Interviewer: The target is the PB1 domain of the NADPH oxidase activator from Dictyostelium discoideum: KITLKVFYKDRRLIQIPVPCNLSTFIQKIELKFEITISDKFSLSFQLDGEENEINSQVQLDKMICMEINEINVKDI

The starting binder is an antibody Fv, numbered sequentially along each chain: VH: EVQLQESGPSLVKPSQTLSLTCSVTGDSVTNHFWSWIRKFPGNKLEYMGYILKDGGTAYHPSLKSRISITRDTSKNQYYLQLNSVTTEDTATYYCASLSGDVWGAGTTVTVSS VL: DIVLTQSPATLSVTPGDSVSLSCRASQSGNILIHWYQQKSHESPRLLIKYNSERASGIPSRFSGSGSGTDFTLSINSVETEDFGMYFCQQLYPGSRTFGGGTKLEIK

Computed backbone of the complex, before any changes:
Amino acid sequence: KITLKVFYKDRRLIQIPVPCNLSTFIQKIELKFEITISDKFSLSFQLDGEENEINSQVQLDKMICMEINEINVKDI
Amino acid sequence: EVQLQESGPSLVKPSQTLSLTCSVTGDSVTNHFWSWIRKFPGNKLEYMGYILKDGGTAYHPSLKSRISITRDTSKNQYYLQLNSVTTEDTATYYCASLSGDVWGAGTTVTVSS
Amino acid sequence: DIVLTQSPATLSVTPGDSVSLSCRASQSGNILIHWYQQKSHESPRLLIKYNSERASGIPSRFSGSGSGTDFTLSINSVETEDFGMYFCQQLYPGSRTFGGGTKLEIK
Repeated sequence: KITLKVFYKDRRLIQIPVPCNLSTFIQKIELKFEITISDKFSLSFQLDGEENEINSQVQLDKMICMEINEINVKDI
Repeated sequence: EVQLQESGPSLVKPSQTLSLTCSVTGDSVTNHFWSWIRKFPGNKLEYMGYILKDGGTAYHPSLKSRISITRDTSKNQYYLQLNSVTTEDTATYYCASLSGDVWGAGTTVTVSS
Repeated sequence: DIVLTQSPATLSVTPGDSVSLSCRASQSGNILIHWYQQKSHESPRLLIKYNSERASGIPSRFSGSGSGTDFTLSINSVETEDFGMYFCQQLYPGSRTFGGGTKLEIK
């Protein structure tokens, strides 16, 4: 398991399993913030000065593999 | 542009500790995650371990009892320490960024009586 | 630990041929692959990151594909400078390993 700092209006902590599929990841954020993730939200992390949107399993895998532990949630 | 350079002894006796330094230029050592990798005779690569921005480390299980990776912010360097070496530790040692974008030139270390 | 099996061990080709190099992982789940080239007396050079993303400055004849446990590096129209060793690396958190390598050599 790994602990993530997730920012949506405020900072909250979630734990995710490793391995973790995208649907499980989304459900944990939805539960923690009491929201429904849809195309009106974006999830992202910073890697090497670039913002990476988490919209696929590969992008989630990149976050996990590169040891990124900070996630931003934004309303679109 | 980030550049890496390994330094340390080329010859170490069995049972001694191998200590290598990686000098980082072009950015602060605290801004990236850093790794040590070695290449054995016969073209086999082994990922030895890495150090995170917060100082946490991860090590190859076979090395965990005798490896240490550390850094020194004031010198802009990070280090490999490998205890109790044997001839099987003879290899070319590389420092590299965790991303694999940047590698040092490598330094060959022979473990021999 | 995740074992990466690269095949073939050696691939002999003529410049202009197109080739595929295989990397197979012993398990799946949050596995991403980097591909490296290493020529004699040089440090490894990152070619493909995260399965399919070309690293900066890498020619378009190199491409990566695959997911799960099966990953491929493709070289379209091999050039003379491409001969050397090729390694895959898996990036599972806390555990990173290399495959045994494929030697690409001139026929």

Where is the site?

Designer: It covers target helix residues V58, D61, K62, I64, C65 and M66, strand residue L47, and loop residues V18, P19, D48, E67 and N69. Every structure and binding outcome here is computed, not measured.

Interviewer: Does light Y50->W gain or lose affinity?

Designer: It loses predicted affinity. In CDR-L2, either ring lies against target K62 and M66, but light N30 loses its hydrogen bond to the target C20 backbone. The larger ring may shift the fit.

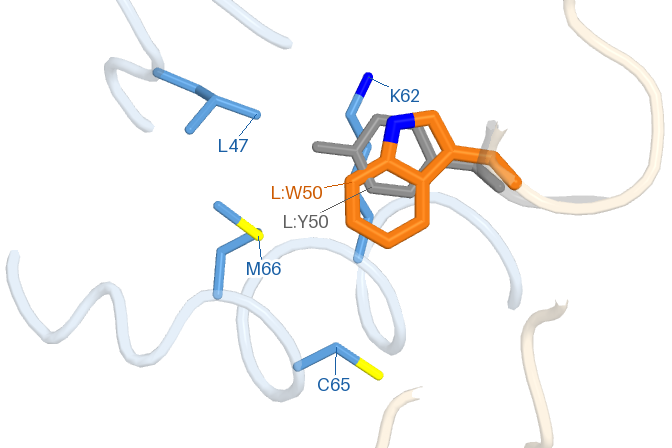
Light Y50->W near target K62 and M66, with the old side chain gray, the new one orange and target residues blue. Each close-up shows one of several predicted models, with close polar atoms joined by dashes; the description keeps to bonds found in a majority of the models.

Interviewer: Does light L32->K/Y50->F bind better or worse than the running best?

Designer: Far worse, by prediction, with no reliable pose to inspect. Light L32 rests against target D61, K62 and C65, so lysine might be repelled by K62, but neither mutation is isolated.

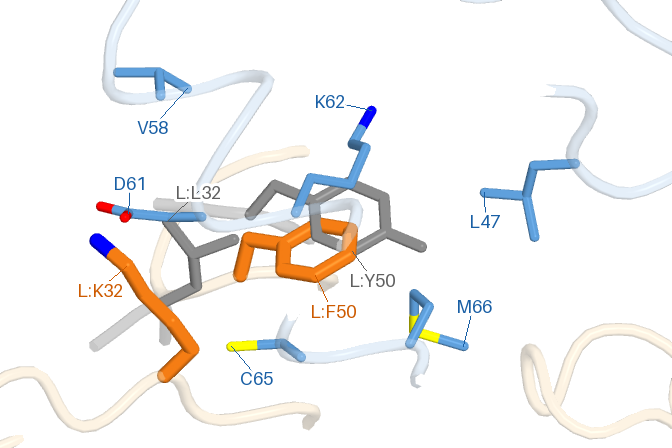
Light L32->K/Y50->F near target D61, K62, C65 and M66.

Interviewer: Does light Y50->K improve or spoil binding?

Designer: It is predicted to spoil it badly, and no convincing complex emerges. Plausibly, target K62 and M66 need a ring against their nonpolar stretches, and another positive charge suits them poorly.

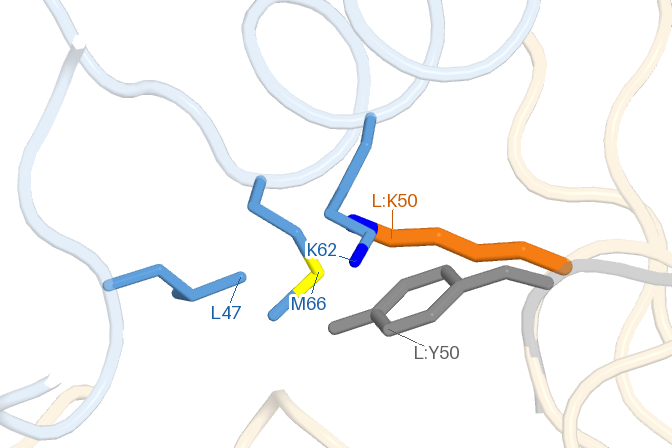
Light Y50->K, overlaid on the earlier pose, near target K62 and M66.

Interviewer: Light Y50->T/P93->N would impair recognition. True?

Designer: True, severely, in the model. The antibody's placement becomes uncertain. Light P93 originally meets target I64 and C65, so these small polar replacements may strip packing from two places.

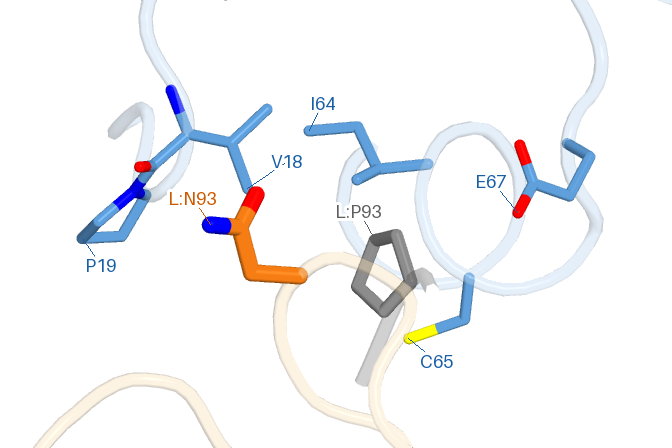
Light P93->N, overlaid on the earlier pose, near target I64 and C65.

Interviewer: Is heavy F33->L with light I31->S/L91->I a stronger or weaker candidate?

Designer: Weaker, the prediction suggests. Heavy 33 still contacts target E67 and light 91 still contacts target C65, while light 31 grazes C65 instead of D61. Such similar contacts don't explain the loss.

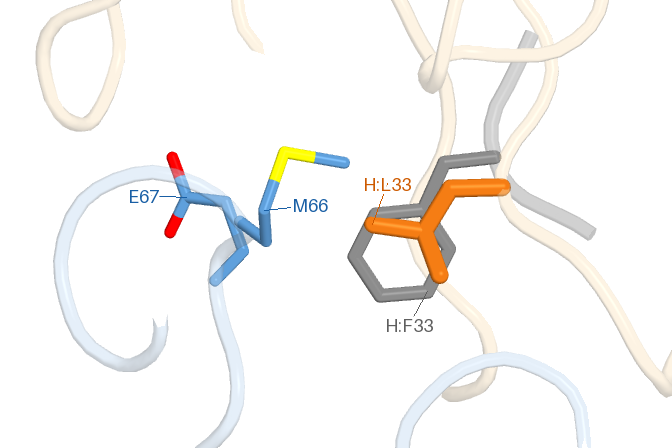
Heavy F33->L near target M66 and E67.

Interviewer: Does heavy F33->N/L52->I gain or lose affinity?

Designer: It gains predicted affinity and becomes the running best. Heavy 33 trades packing against target E67 for a hydrogen bond to the M66 backbone, while heavy 52 stays against E67. An amide may suit this polar edge better than phenylalanine, though either mutation could be responsible.

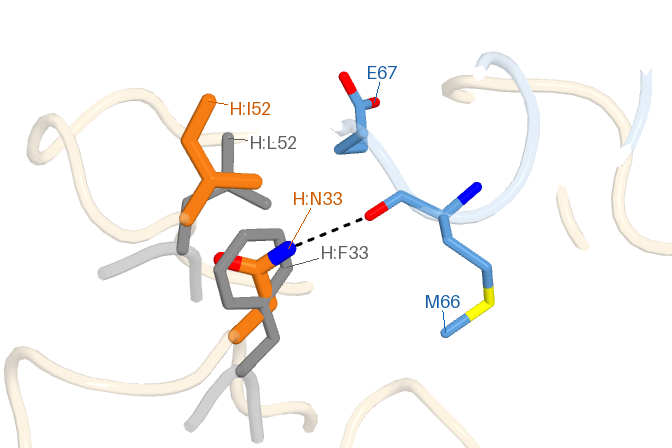
Heavy F33->N/L52->I near target M66 and E67.

Interviewer: I'm considering ordering light L32->H/Y50->N. Better or worse?

Designer: Much worse; expected binding drops sharply, leaving no trustworthy pose. Both original side chains cover the target helix around K62, and more polar ones probably cover it poorly.

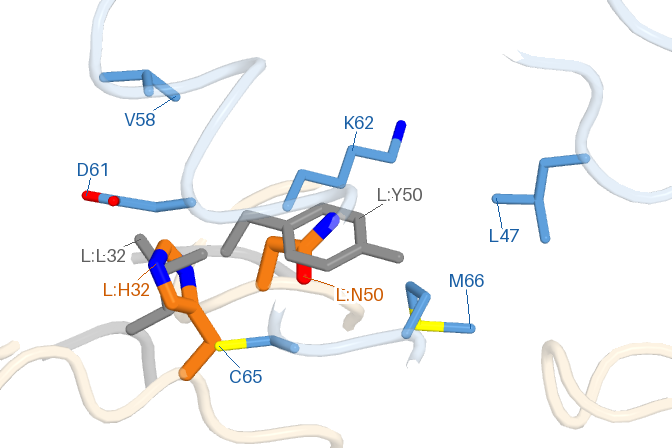
Light L32->H/Y50->N near target D61, K62, C65 and M66.

Interviewer: Does heavy L98->M with light L32->M/L91->V improve or spoil binding?

Designer: It greatly spoils modelled binding. Both light positions keep their partners, but heavy 98, in CDR-H3, now only brushes target M66. Heavy N33 loses its hydrogen bond and heavy I52 leaves target E67. Shape seems to matter even among hydrophobic residues.

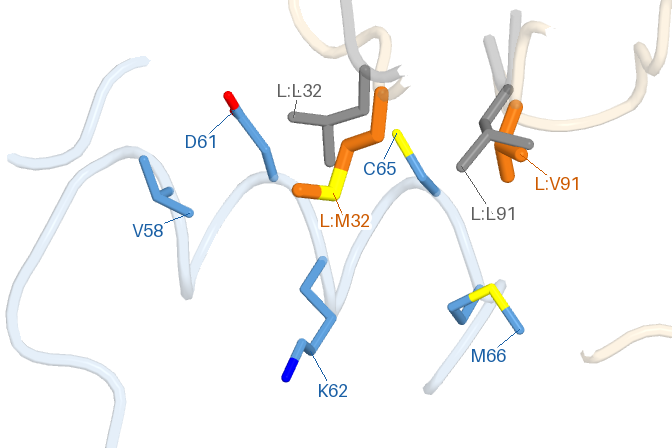
Light L32->M/L91->V near target D61, K62 and C65.

Interviewer: Light N30->Y/R96->L would impair recognition. True?

Designer: Not true; predicted recognition stays about level, and the running best stands. Light 30 loses its hydrogen bond to target D61, and light 96 its bond to the C65 backbone. The tyrosine reaches C65, and heavy H32 and S99 gain hydrogen bonds to target D48, perhaps compensating.

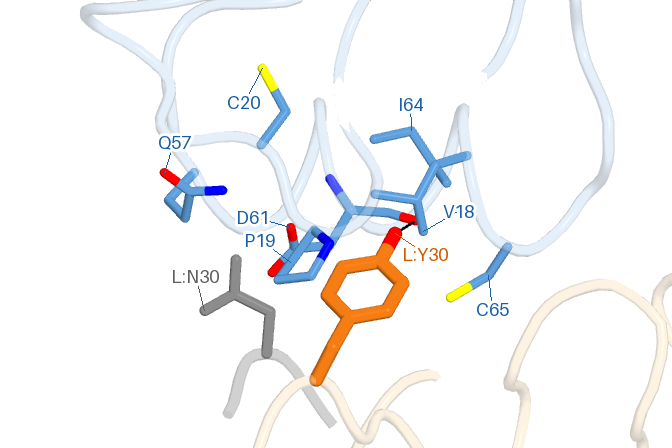
Light N30->Y near target P19, D61 and C65.

Interviewer: Is heavy L98->I/D101->G with light G94->Y stronger or weaker?

Designer: Weaker, as computed. Glycine removes a negative charge near target D48, and heavy I98 reaches E67 as well as M66. However, light 94 skims target I2 instead of E67, and light L32 loses target K62. Any relief from repulsion is apparently outweighed.

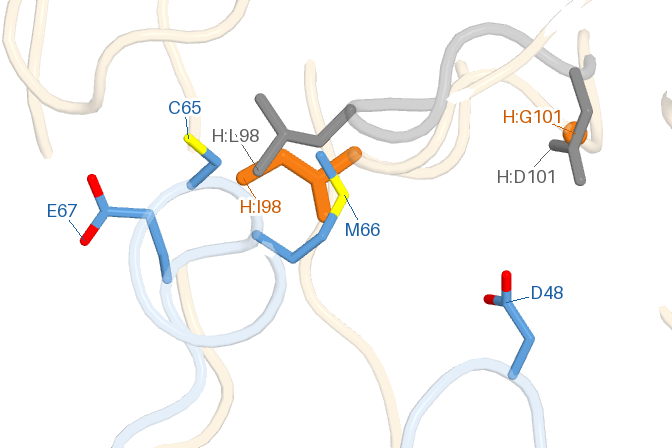
Heavy L98->I/D101->G near target D48, M66 and E67.

Interviewer: Does heavy W34->N/I52->L/G56->R gain or lose affinity?

Designer: It gains, in the prediction, and this mutant is carried forward. Where glycine had no lasting contact, heavy R56 in CDR-H2 forms a salt bridge with target E67, hydrogen-bonds to its backbone and touches N69. That charge pairing is a likely cause, though not isolated. Heavy 34 stays off the target, the restored heavy L52 still meets E67, and heavy N33 loses its hydrogen bond.

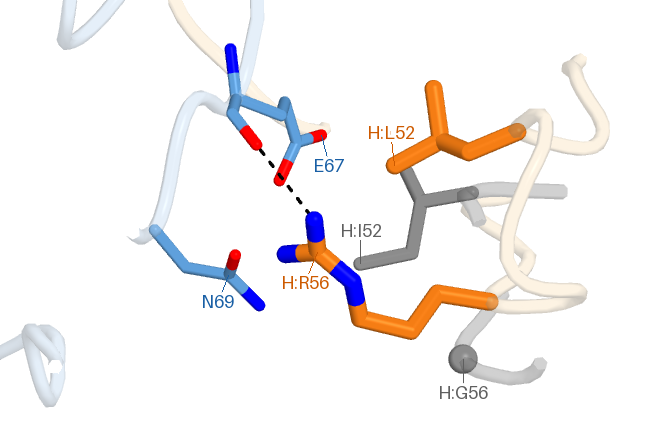
Heavy I52->L/G56->R near target E67 and N69.

Interviewer: Does heavy L98->F with light G29->S bind better or worse?

Designer: Neither; predicted binding is about the same, so it isn't kept. Phenylalanine adds target E67 to its M66 contact, and light 29 still grazes target P19. Light N30 loses its hydrogen bonds, possibly cancelling any benefit.

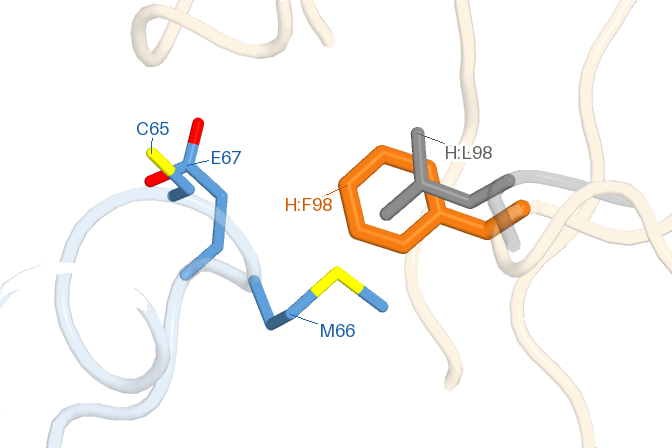
Heavy L98->F near target M66 and E67.

Interviewer: Does light L91->P improve or spoil binding?

Designer: It is expected to spoil it severely. Proline touches target C65 as leucine does, so the contacts give no explanation. Its constrained backbone might distort CDR-L3.

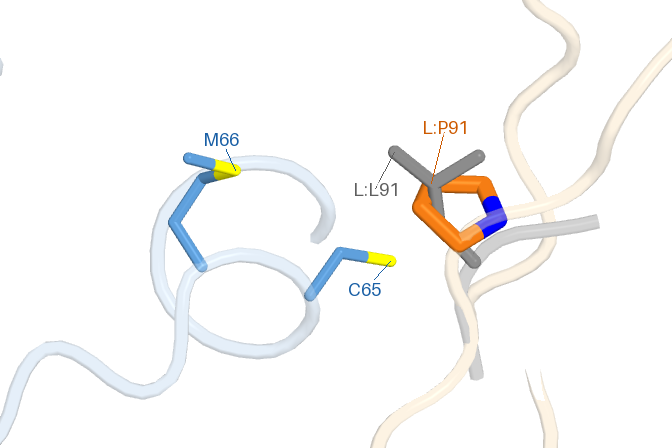
Light L91->P near target C65 and M66.

Interviewer: Light N30->G would impair recognition. True?

Designer: Not true; predicted recognition improves, making this the running best. Light 30, in CDR-L1, gives up hydrogen bonds to target C20 and D61 and packing against P19 and I64. Light E53 also loses its salt bridge to target K62. But light P93 moves from target E67 onto V18 and C65, and the light G94 backbone hydrogen-bonds to E67. Removing the side chain may let CDR-L3 settle better.

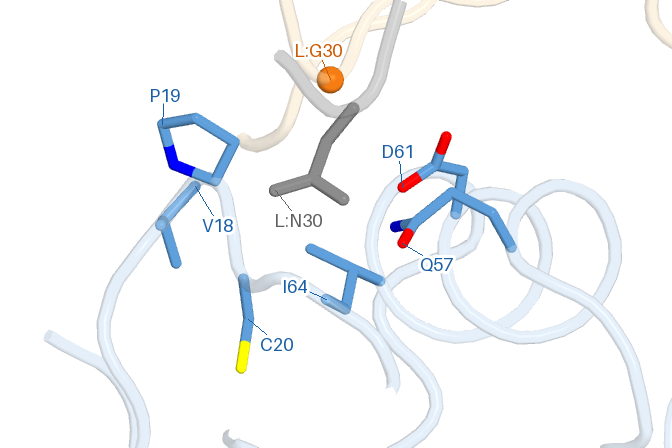
Light N30->G near target P19, C20, D61 and I64.

Interviewer: Is heavy S99->A with light S95->R/R96->Y stronger or weaker?

Designer: Neither; it looks equivalent in the model and isn't adopted. Light Y96 preserves arginine's hydrogen bond to the target C65 backbone, while the other two positions remain peripheral. Added contacts, including light E53's restored salt bridge, bring no clear benefit.

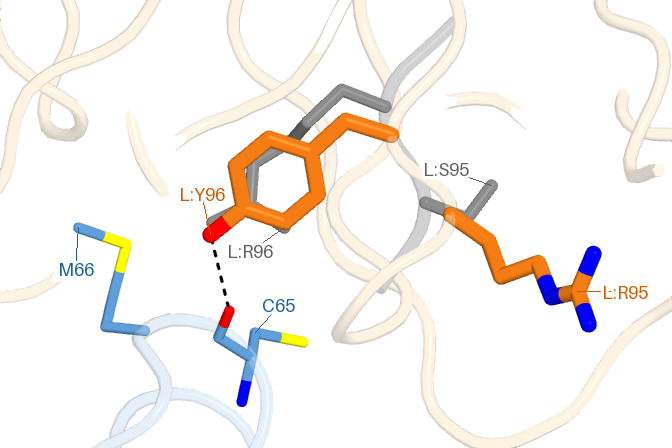
Light S95->R/R96->Y near target C65 and M66.

Interviewer: Which design is best overall?

Designer: Heavy F33->N/W34->N/G56->R with light N30->G, which has a confidently modelled interface and far better predicted binding than the start: VH: EVQLQESGPSLVKPSQTLSLTCSVTGDSVTNHNNSWIRKFPGNKLEYMGYILKDGRTAYHPSLKSRISITRDTSKNQYYLQLNSVTTEDTATYYCASLSGDVWGAGTTVTVSS VL: DIVLTQSPATLSVTPGDSVSLSCRASQSGGILIHWYQQKSHESPRLLIKYNSERASGIPSRFSGSGSGTDFTLSINSVETEDFGMYFCQQLYPGSRTFGGGTKLEIK

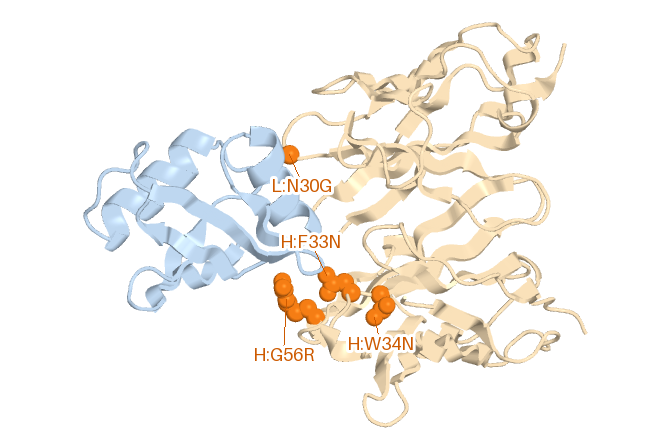
The final complex, with the target pale blue, the binder pale orange and side chains differing from the start as orange spheres.

Interviewer: What does this target want from a binder?

Designer: The predictions favor hydrophobic cover for its helix: light L32, Y50, L91 and P93, plus heavy L98. Around target E67, they favor heavy Y50 for hydrogen bonding, an aliphatic residue at heavy 52 and, probably, arginine at heavy 56. They prefer glycine to asparagine at light 30, while light 96 seems tolerant. They argue against proline at light 91 and against replacing light Y50. Changing light L32 also looks risky, although that evidence comes only from combined mutations.